# Changing a nanobody against an MGMT family protein

The target is an MGMT family protein from the TACK group, possibly a single domain of it.

Target sequence: MPLLVYQIKEGKIRRAKIEDYIEIVSAILQLIPEGRVSSYGSIAKALNVNPKLIGKIMKLNKHPIVYPCHRIIKSDGKIGGYSGPGGQKFKKMLLEFEGVKILKNDRVDLESFIDINDLCR

Starting nanobody, numbered sequentially and not by an antibody scheme: QVQLVESGGGLVQAGGSLRLSCAASGSTSSAYPMGWYRQAPGKQREVVATSYLTGSTNYADSVKGRFTISRDNDKNTVDLQMNNLKPEDTADYYCRALFIDSDGSFDDYWGQGTQVTVSS

A model of the two together, with the target as the first chain:
Amino acid sequence: MPLLVYQIKEGKIRRAKIEDYIEIVSAILQLIPEGRVSSYGSIAKALNVNPKLIGKIMKLNKHPIVYPCHRIIKSDGKIGGYSGPGGQKFKKMLLEFEGVKILKNDRVDLESFIDINDLCR
Amino acid sequence: QVQLVESGGGLVQAGGSLRLSCAASGSTSSAYPMGWYRQAPGKQREVVATSYLTGSTNYADSVKGRFTISRDNDKNTVDLQMNNLKPEDTADYYCRALFIDSDGSFDDYWGQGTQVTVSS
């Protein structure tokens, strides 16, 4: 079932557009505290969308510190890409700055992982 | 090149306060995040507080409500106000900053550390 949006001023319901997904994903990103990470799959499950859509939305993030997309990793535990300055190397450094333990092969220690669905309680 | 210089450490009684200061010199741009870390004897270094250029802050659970981080982007300084100090806060405290240069490269700097000792 697609995400629906209630337009308060218009008093009507419509299907979500990419801009609406950007807004809700941005809000979800702010729930991930410093020192923790989540995955594209976790967000995709919470929104009932394809994980590739979440990846696309992360590339559109124009305010990466306010909306901390560096805290989103791949489901296999690998850090993944970063569209901000410095690329994946900077994403890794920023995660380490925040206290996330990075193992060999750029995998994040599972102790740092949180499931978005557990935060929505 | 950038240097981070900490000050304000020392000996204090439990329940007391200290203010740590960290000044970055030699930089032409603001640090993306600046923060304070600490390392107690025999323990791993841990993040205490982080201040981002956007004004966002974060704190370790063990210091929330007692410590306050503040920064001055014009001076590239970051301070840590430590209130209601406990013996568990005894550690070497380090300033850290990540700088992004105009060409998109970045640098990771650490200060030399300042000792905080909290006696009971």

Every structure and every effect on binding described here comes from computation, with no experiment behind it.

## 1. Phe106Arg

Predicted affinity decreases sharply with Phe106Arg, in the binder's CDR3. The original phenylalanine rests against the target's Gly86, Lys89, Phe90 and Met93, a surface that offers mostly nonpolar atoms along with the lysine's positive charge.

The arginine variant cannot be placed reliably on the target, so its contacts are unknown. A charged group would be costly to bury here, and Lys89 may also repel it. The starting design remains the parent sequence.

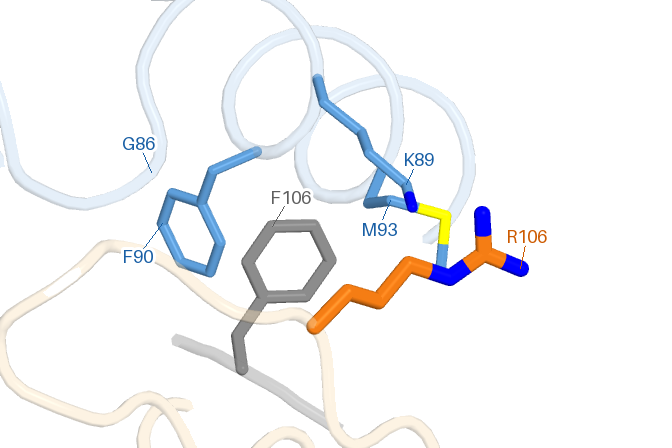
Phe106Arg laid onto the parent's pose beside target Gly86, Lys89, Phe90 and Met93, with the old side chain gray, the new one orange and the target's residues blue. Only one of the repeated predictions is pictured each time, with dashes for its possible hydrogen bonds; the discussion ignores those that don't recur across predictions.

## 2. Phe99Trp

Phe99Trp, also in CDR3, is predicted to impair binding. The binder's Phe99 makes no consistent contact with the target, and the tryptophan variant yields no trustworthy complex, so contacts do not explain the loss. One possibility is that the larger ring disturbs the loop that positions the binder's Leu98 and Ile100, both of which do touch the target. Phe99 stays.

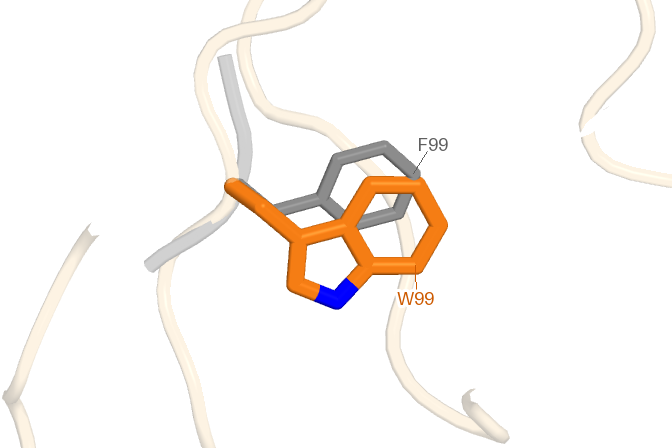
Phe99Trp in close-up, with no target residue near enough to be drawn.

## 3. Ser56Val

The CDR2 change Ser56Val is expected to enhance affinity greatly. Serine has no lasting contact with the target, whereas valine settles against Ile65 and Val66, a hydrophobic pair in a target loop. Its branched hydrocarbon side chain probably covers nonpolar surface that the small, polar serine leaves unused.

Elsewhere, the target's Leu94 trades partners, losing the binder's Leu98 and gaining its Tyr32. The Val56 variant becomes the parent sequence.

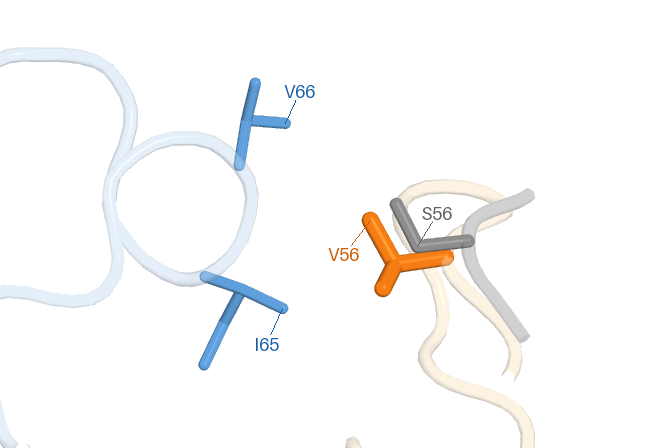
Ser56Val with the target's Ile65 and Val66.

## 4. Thr50Val

Thr50Val, in CDR2, is predicted to weaken binding severely. The binder's threonine forms a hydrogen bond to the target's Glu34 and lies against both that residue and Phe97. With valine, the model finds no dependable arrangement of the complex.

Valine has nearly the same shape as threonine but carries a methyl in place of the hydroxyl. The likely cost is therefore the hydrogen bond, with the Glu34 carboxylate left facing a group that cannot satisfy it. Thr50 is retained.

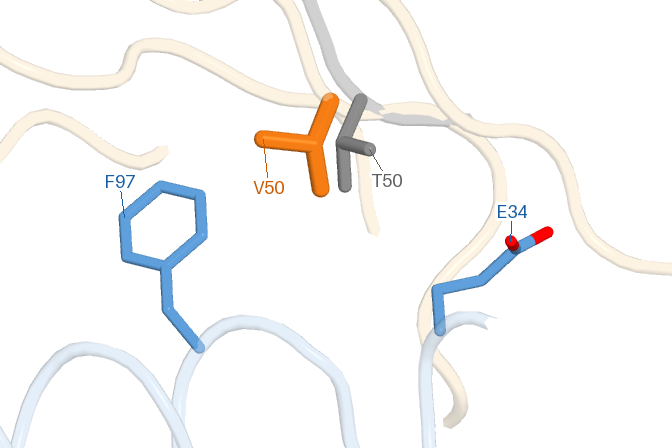
Thr50Val next to Glu34 and Phe97 of the target.

## 5. Met34Val

With Met34Val in the binder's CDR1, predicted affinity decreases. Methionine and valine both only graze the target's Phe97, and the differences appear at other positions. The binder's Tyr52 gains a hydrogen bond to target Glu34, but Tyr32 loses its packing against target Leu94, Tyr37 against Phe97, and Ile100 against Pro85.

Position 34 in a nanobody usually points into the core beneath CDR1. A shorter, branched side chain may alter that support and shift the binding surface. The parent sequence keeps Met34.

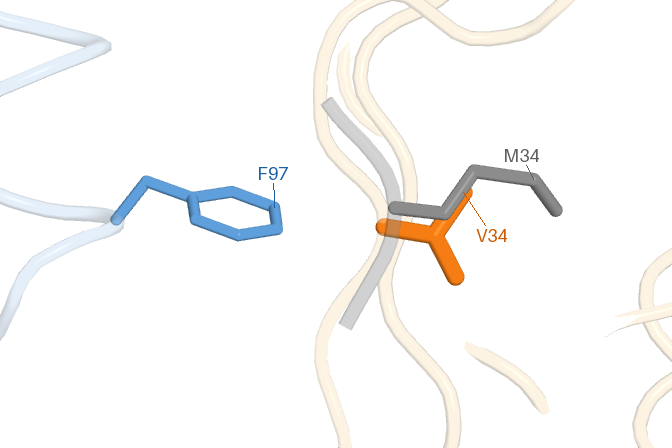
Met34Val shown with target Phe97.

## 6. Phe106Tyr

Phe106Tyr is predicted to be harmless, though it brings no clear gain. Like phenylalanine in the current parent sequence, tyrosine lies against the target's Lys89, Phe90 and Met93. The ring appears to do the same work in both, and the added hydroxyl finds no hydrogen-bond partner on the target. The change is not carried forward.

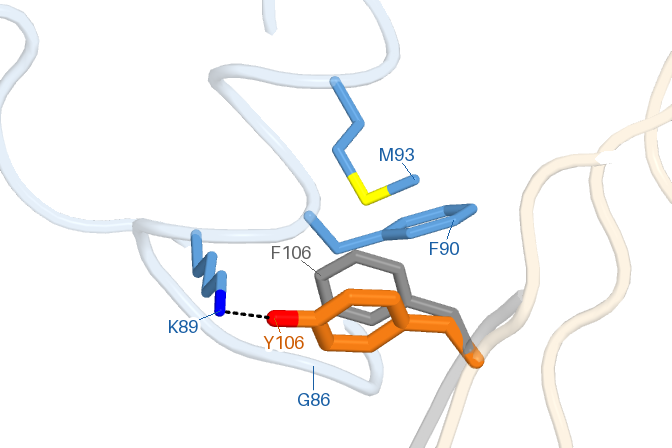
Phe106Tyr among the target's Gly86, Lys89, Phe90 and Met93.

## 7. Phe106Glu

Phe106Glu is expected to reduce affinity by a wide margin. The phenylalanine's contacts with target Lys89, Phe90 and Met93 give way to a complex too uncertain to interpret.

Glutamate could in principle pair with Lys89, but no such benefit shows. Since arginine also fares badly here, the sign of the charge seems to matter less than the cost of putting any charge against a largely nonpolar patch. Phe106 stays.

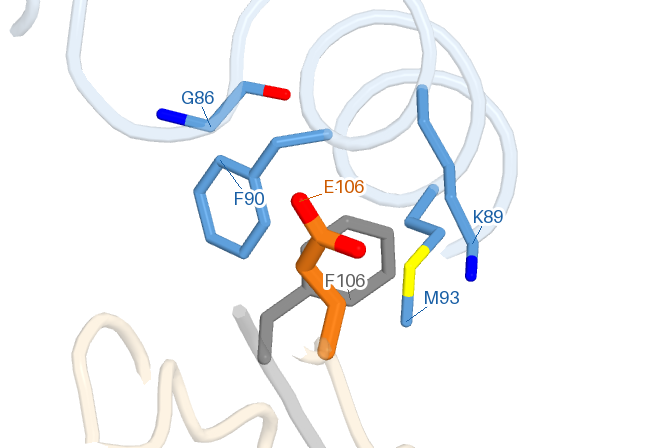
Phe106Glu with target residues Gly86, Lys89, Phe90 and Met93.

## 8. Thr54Val

Thr54Val, in CDR2, is predicted to improve binding. Both side chains touch the target's Ile65, and in the variant the binder's Tyr52 also reaches target Leu94.

This is the same hydroxyl-to-methyl exchange as in step 4, in different surroundings. Thr54 makes no hydrogen bond to the target and faces a hydrocarbon side chain, so a fully nonpolar residue is plausibly the better match. Val54 joins Val56 in the parent sequence.

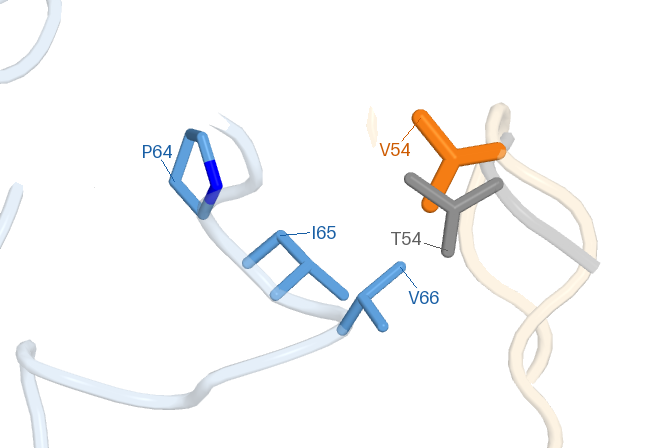
Thr54Val beside the target's Pro64, Ile65 and Val66.

## 9. Arg96Tyr

At the base of CDR3, Arg96Tyr is predicted to be very harmful. The binder's arginine packs against target Phe97, while the tyrosine variant has no reliable placement.

Arginine's long, flexible chain and flat, charged tip can lie well along an aromatic ring, and the target's nearby Glu96 may favor a positive charge. Tyrosine is stiffer and neutral, and may fit neither role. Arg96 is kept.

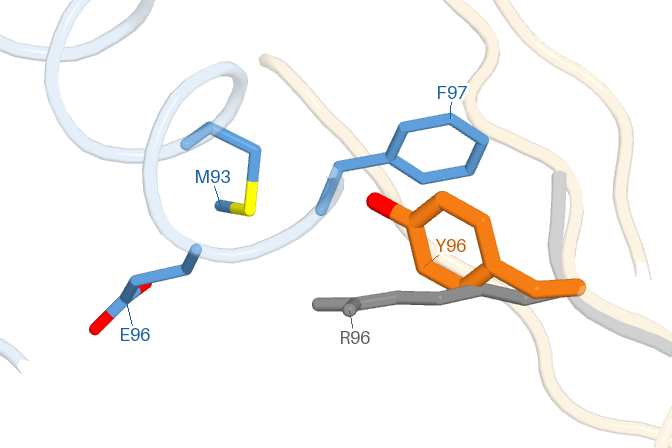
Arg96Tyr laid onto the parent's pose, with target Met93, Glu96 and Phe97.

## 10. Ile100Leu

Predicted affinity is essentially unchanged by Ile100Leu in CDR3. Leucine takes over isoleucine's contacts with the target's Pro85 and Phe90. The two residues are equally sized hydrocarbons, and this site seems indifferent to where the chain branches. With no advantage to the variant, the parent sequence retains Ile100.

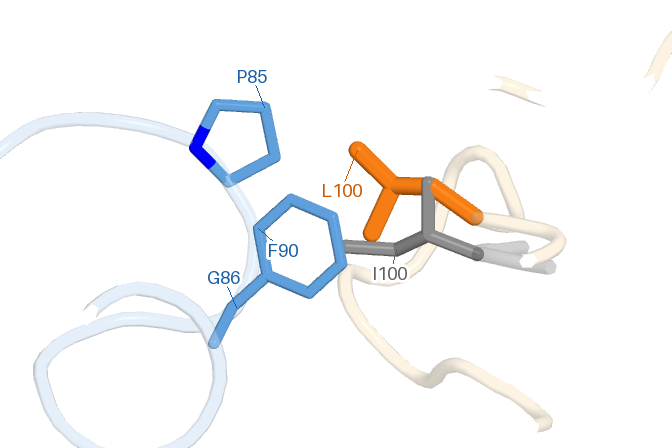
Ile100Leu near Pro85, Gly86 and Phe90 of the target.

## 11. Leu98Pro

The CDR3 change Leu98Pro is predicted to impair binding heavily. Leucine spans Phe90, Met93 and Phe97 along a target helix, whereas proline reaches only Met93.

The rest of the interface rearranges too. The binder's Tyr32 loses target Ile65 and Leu94, and Thr50 gives up its hydrogen bond to target Glu34 for one to the backbone of Phe97. New contacts from binder Pro33 to target Leu94 and from binder Val47 to target Phe97 do not compensate. Proline probably fills too little of the space, and it may also distort the CDR3 backbone. Leu98 stays.

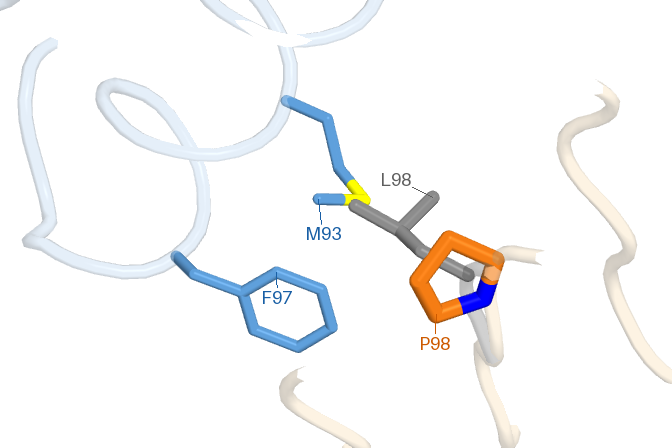
Leu98Pro with target Met93 and Phe97, the old binder laid onto the new pose.

## 12. Leu98Tyr

A large decrease in predicted affinity follows from Leu98Tyr. In place of leucine's fit against target Phe90, Met93 and Phe97, there is no credible model of the complex.

Tyrosine may be too long and rigid for this space, and its hydroxyl could be buried without a partner. Together with the proline result, this suggests that the position needs a hydrophobic side chain close to leucine in size and shape. The parent sequence is unchanged.

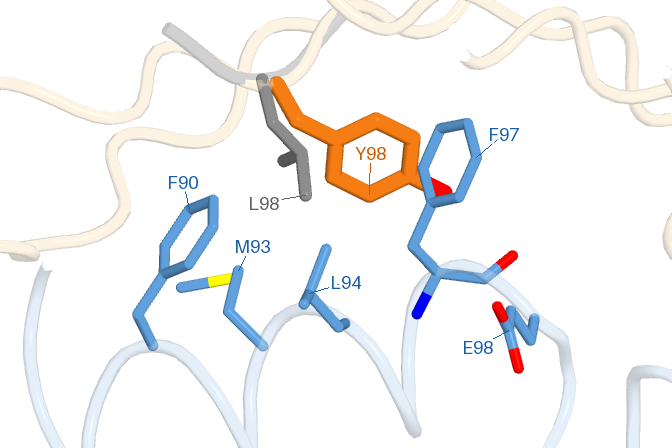
Leu98Tyr laid onto the parent's pose, with target Phe90, Met93, Leu94, Phe97 and Glu98.

## 13. Ile100Phe

Ile100Phe is expected to reduce affinity. Phenylalanine still touches the target's Pro85 and Phe90, but its neighbors shift: the binder's Phe106 picks up target Gly86, and the binder's Leu98 loses target Phe90.

Because leucine is tolerated at position 100, the difficulty is probably the bulk or flatness of the ring, which may push CDR3 into a less favorable fit. Ile100 remains.

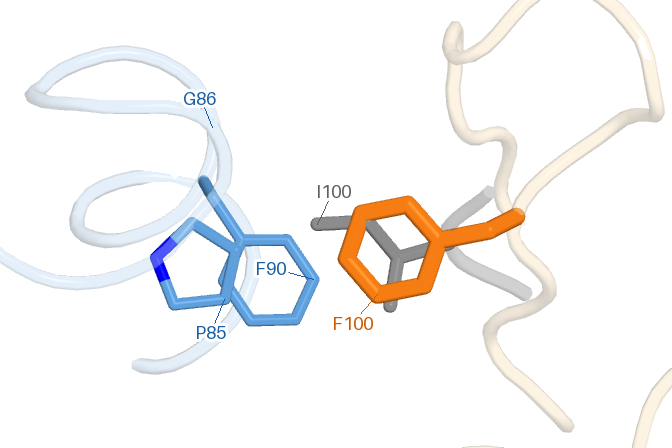
Ile100Phe against the target's Pro85, Gly86 and Phe90.

## 14. Phe106Pro

Phe106Pro is predicted to leave binding about the same. Although much smaller, proline maintains the contacts with target Lys89, Phe90 and Met93. Target Leu94 switches from the binder's Tyr32 to its Leu98, binder Asn58 loses a hydrogen bond to target Glu34, and binder Asp108 parts from target Met93.

An aromatic ring thus appears unnecessary at position 106. Phenylalanine, tyrosine and proline all offer an uncharged, largely nonpolar surface, which arginine and glutamate do not. The parent sequence keeps Phe106.

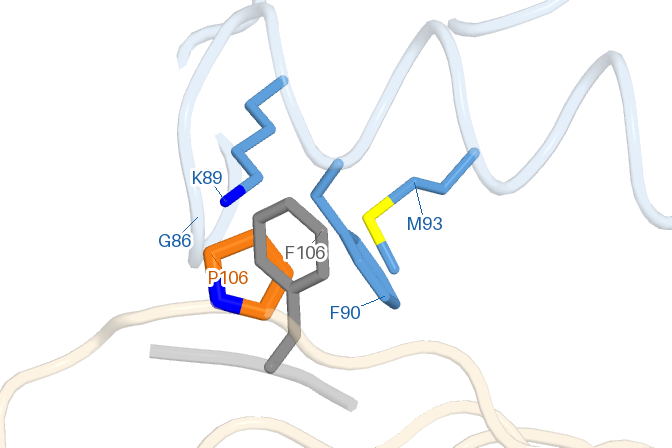
Phe106Pro alongside target Gly86, Lys89, Phe90 and Met93.

## 15. Pro33Ala

Pro33Ala, in CDR1, is predicted to strengthen binding. Alanine touches the target's Phe97 just as proline does, and the only other difference is that the binder's Leu98 loses contact with target Phe90.

These contacts do not account for the gain. Removing the proline ring may let the CDR1 backbone relax, or leave Phe97 a little more room. Ala33 is carried forward.

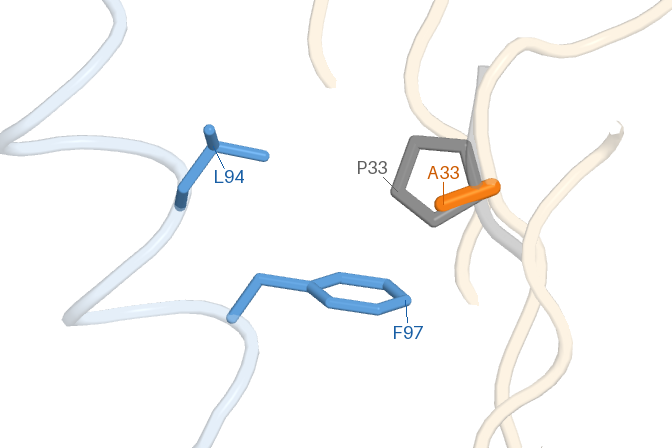
Pro33Ala with the target's Leu94 and Phe97.

## The resulting design

The best design carries Pro33Ala + Thr54Val + Ser56Val. Its predicted affinity is far higher than that of the starting nanobody, and its interface is modelled with confidence.

Final sequence: QVQLVESGGGLVQAGGSLRLSCAASGSTSSAYAMGWYRQAPGKQREVVATSYLVGVTNYADSVKGRFTISRDNDKNTVDLQMNNLKPEDTADYYCRALFIDSDGSFDDYWGQGTQVTVSS

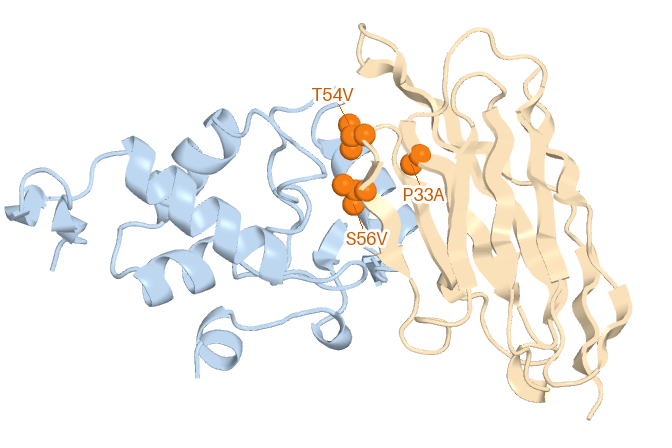
The whole final complex, with the target pale blue, the binder pale orange and the side chains that differ from the start as orange spheres.

## What this target wants from a binder

The predictions favor close, mostly nonpolar coverage of the target's helical face at Phe90, Met93, Leu94 and Phe97. Phe97 is the hub, contacted by the binder's Ala33, Tyr37, Thr50, Tyr52, Arg96 and Leu98, while binder Tyr32 bridges target Ile65, Phe90 and Leu94. Position 33 does better with alanine than proline, and positions 96 and 98 do best with their original arginine and leucine. Position 100 suits a medium aliphatic side chain, and position 106 accepts phenylalanine, tyrosine or proline.

The target's Ile65 and Val66 form a second hydrophobic patch, where valines at binder positions 54 and 56 are favored over threonine and serine. Polar groups belong where they have partners: binder Thr50 bonds to target Glu34, Tyr52 to Glu98, and Tyr37 to the backbone of Phe97. Of these, only Thr50 is tested directly, and its hydroxyl appears important.

The predictions argue against either charge at binder position 106, valine at 50, tyrosine at 96 or 98, proline at 98 and phenylalanine at 100. They also favor keeping the binder's Met34 and Phe99, which have little or no contact with the target but may hold the binding loops in shape.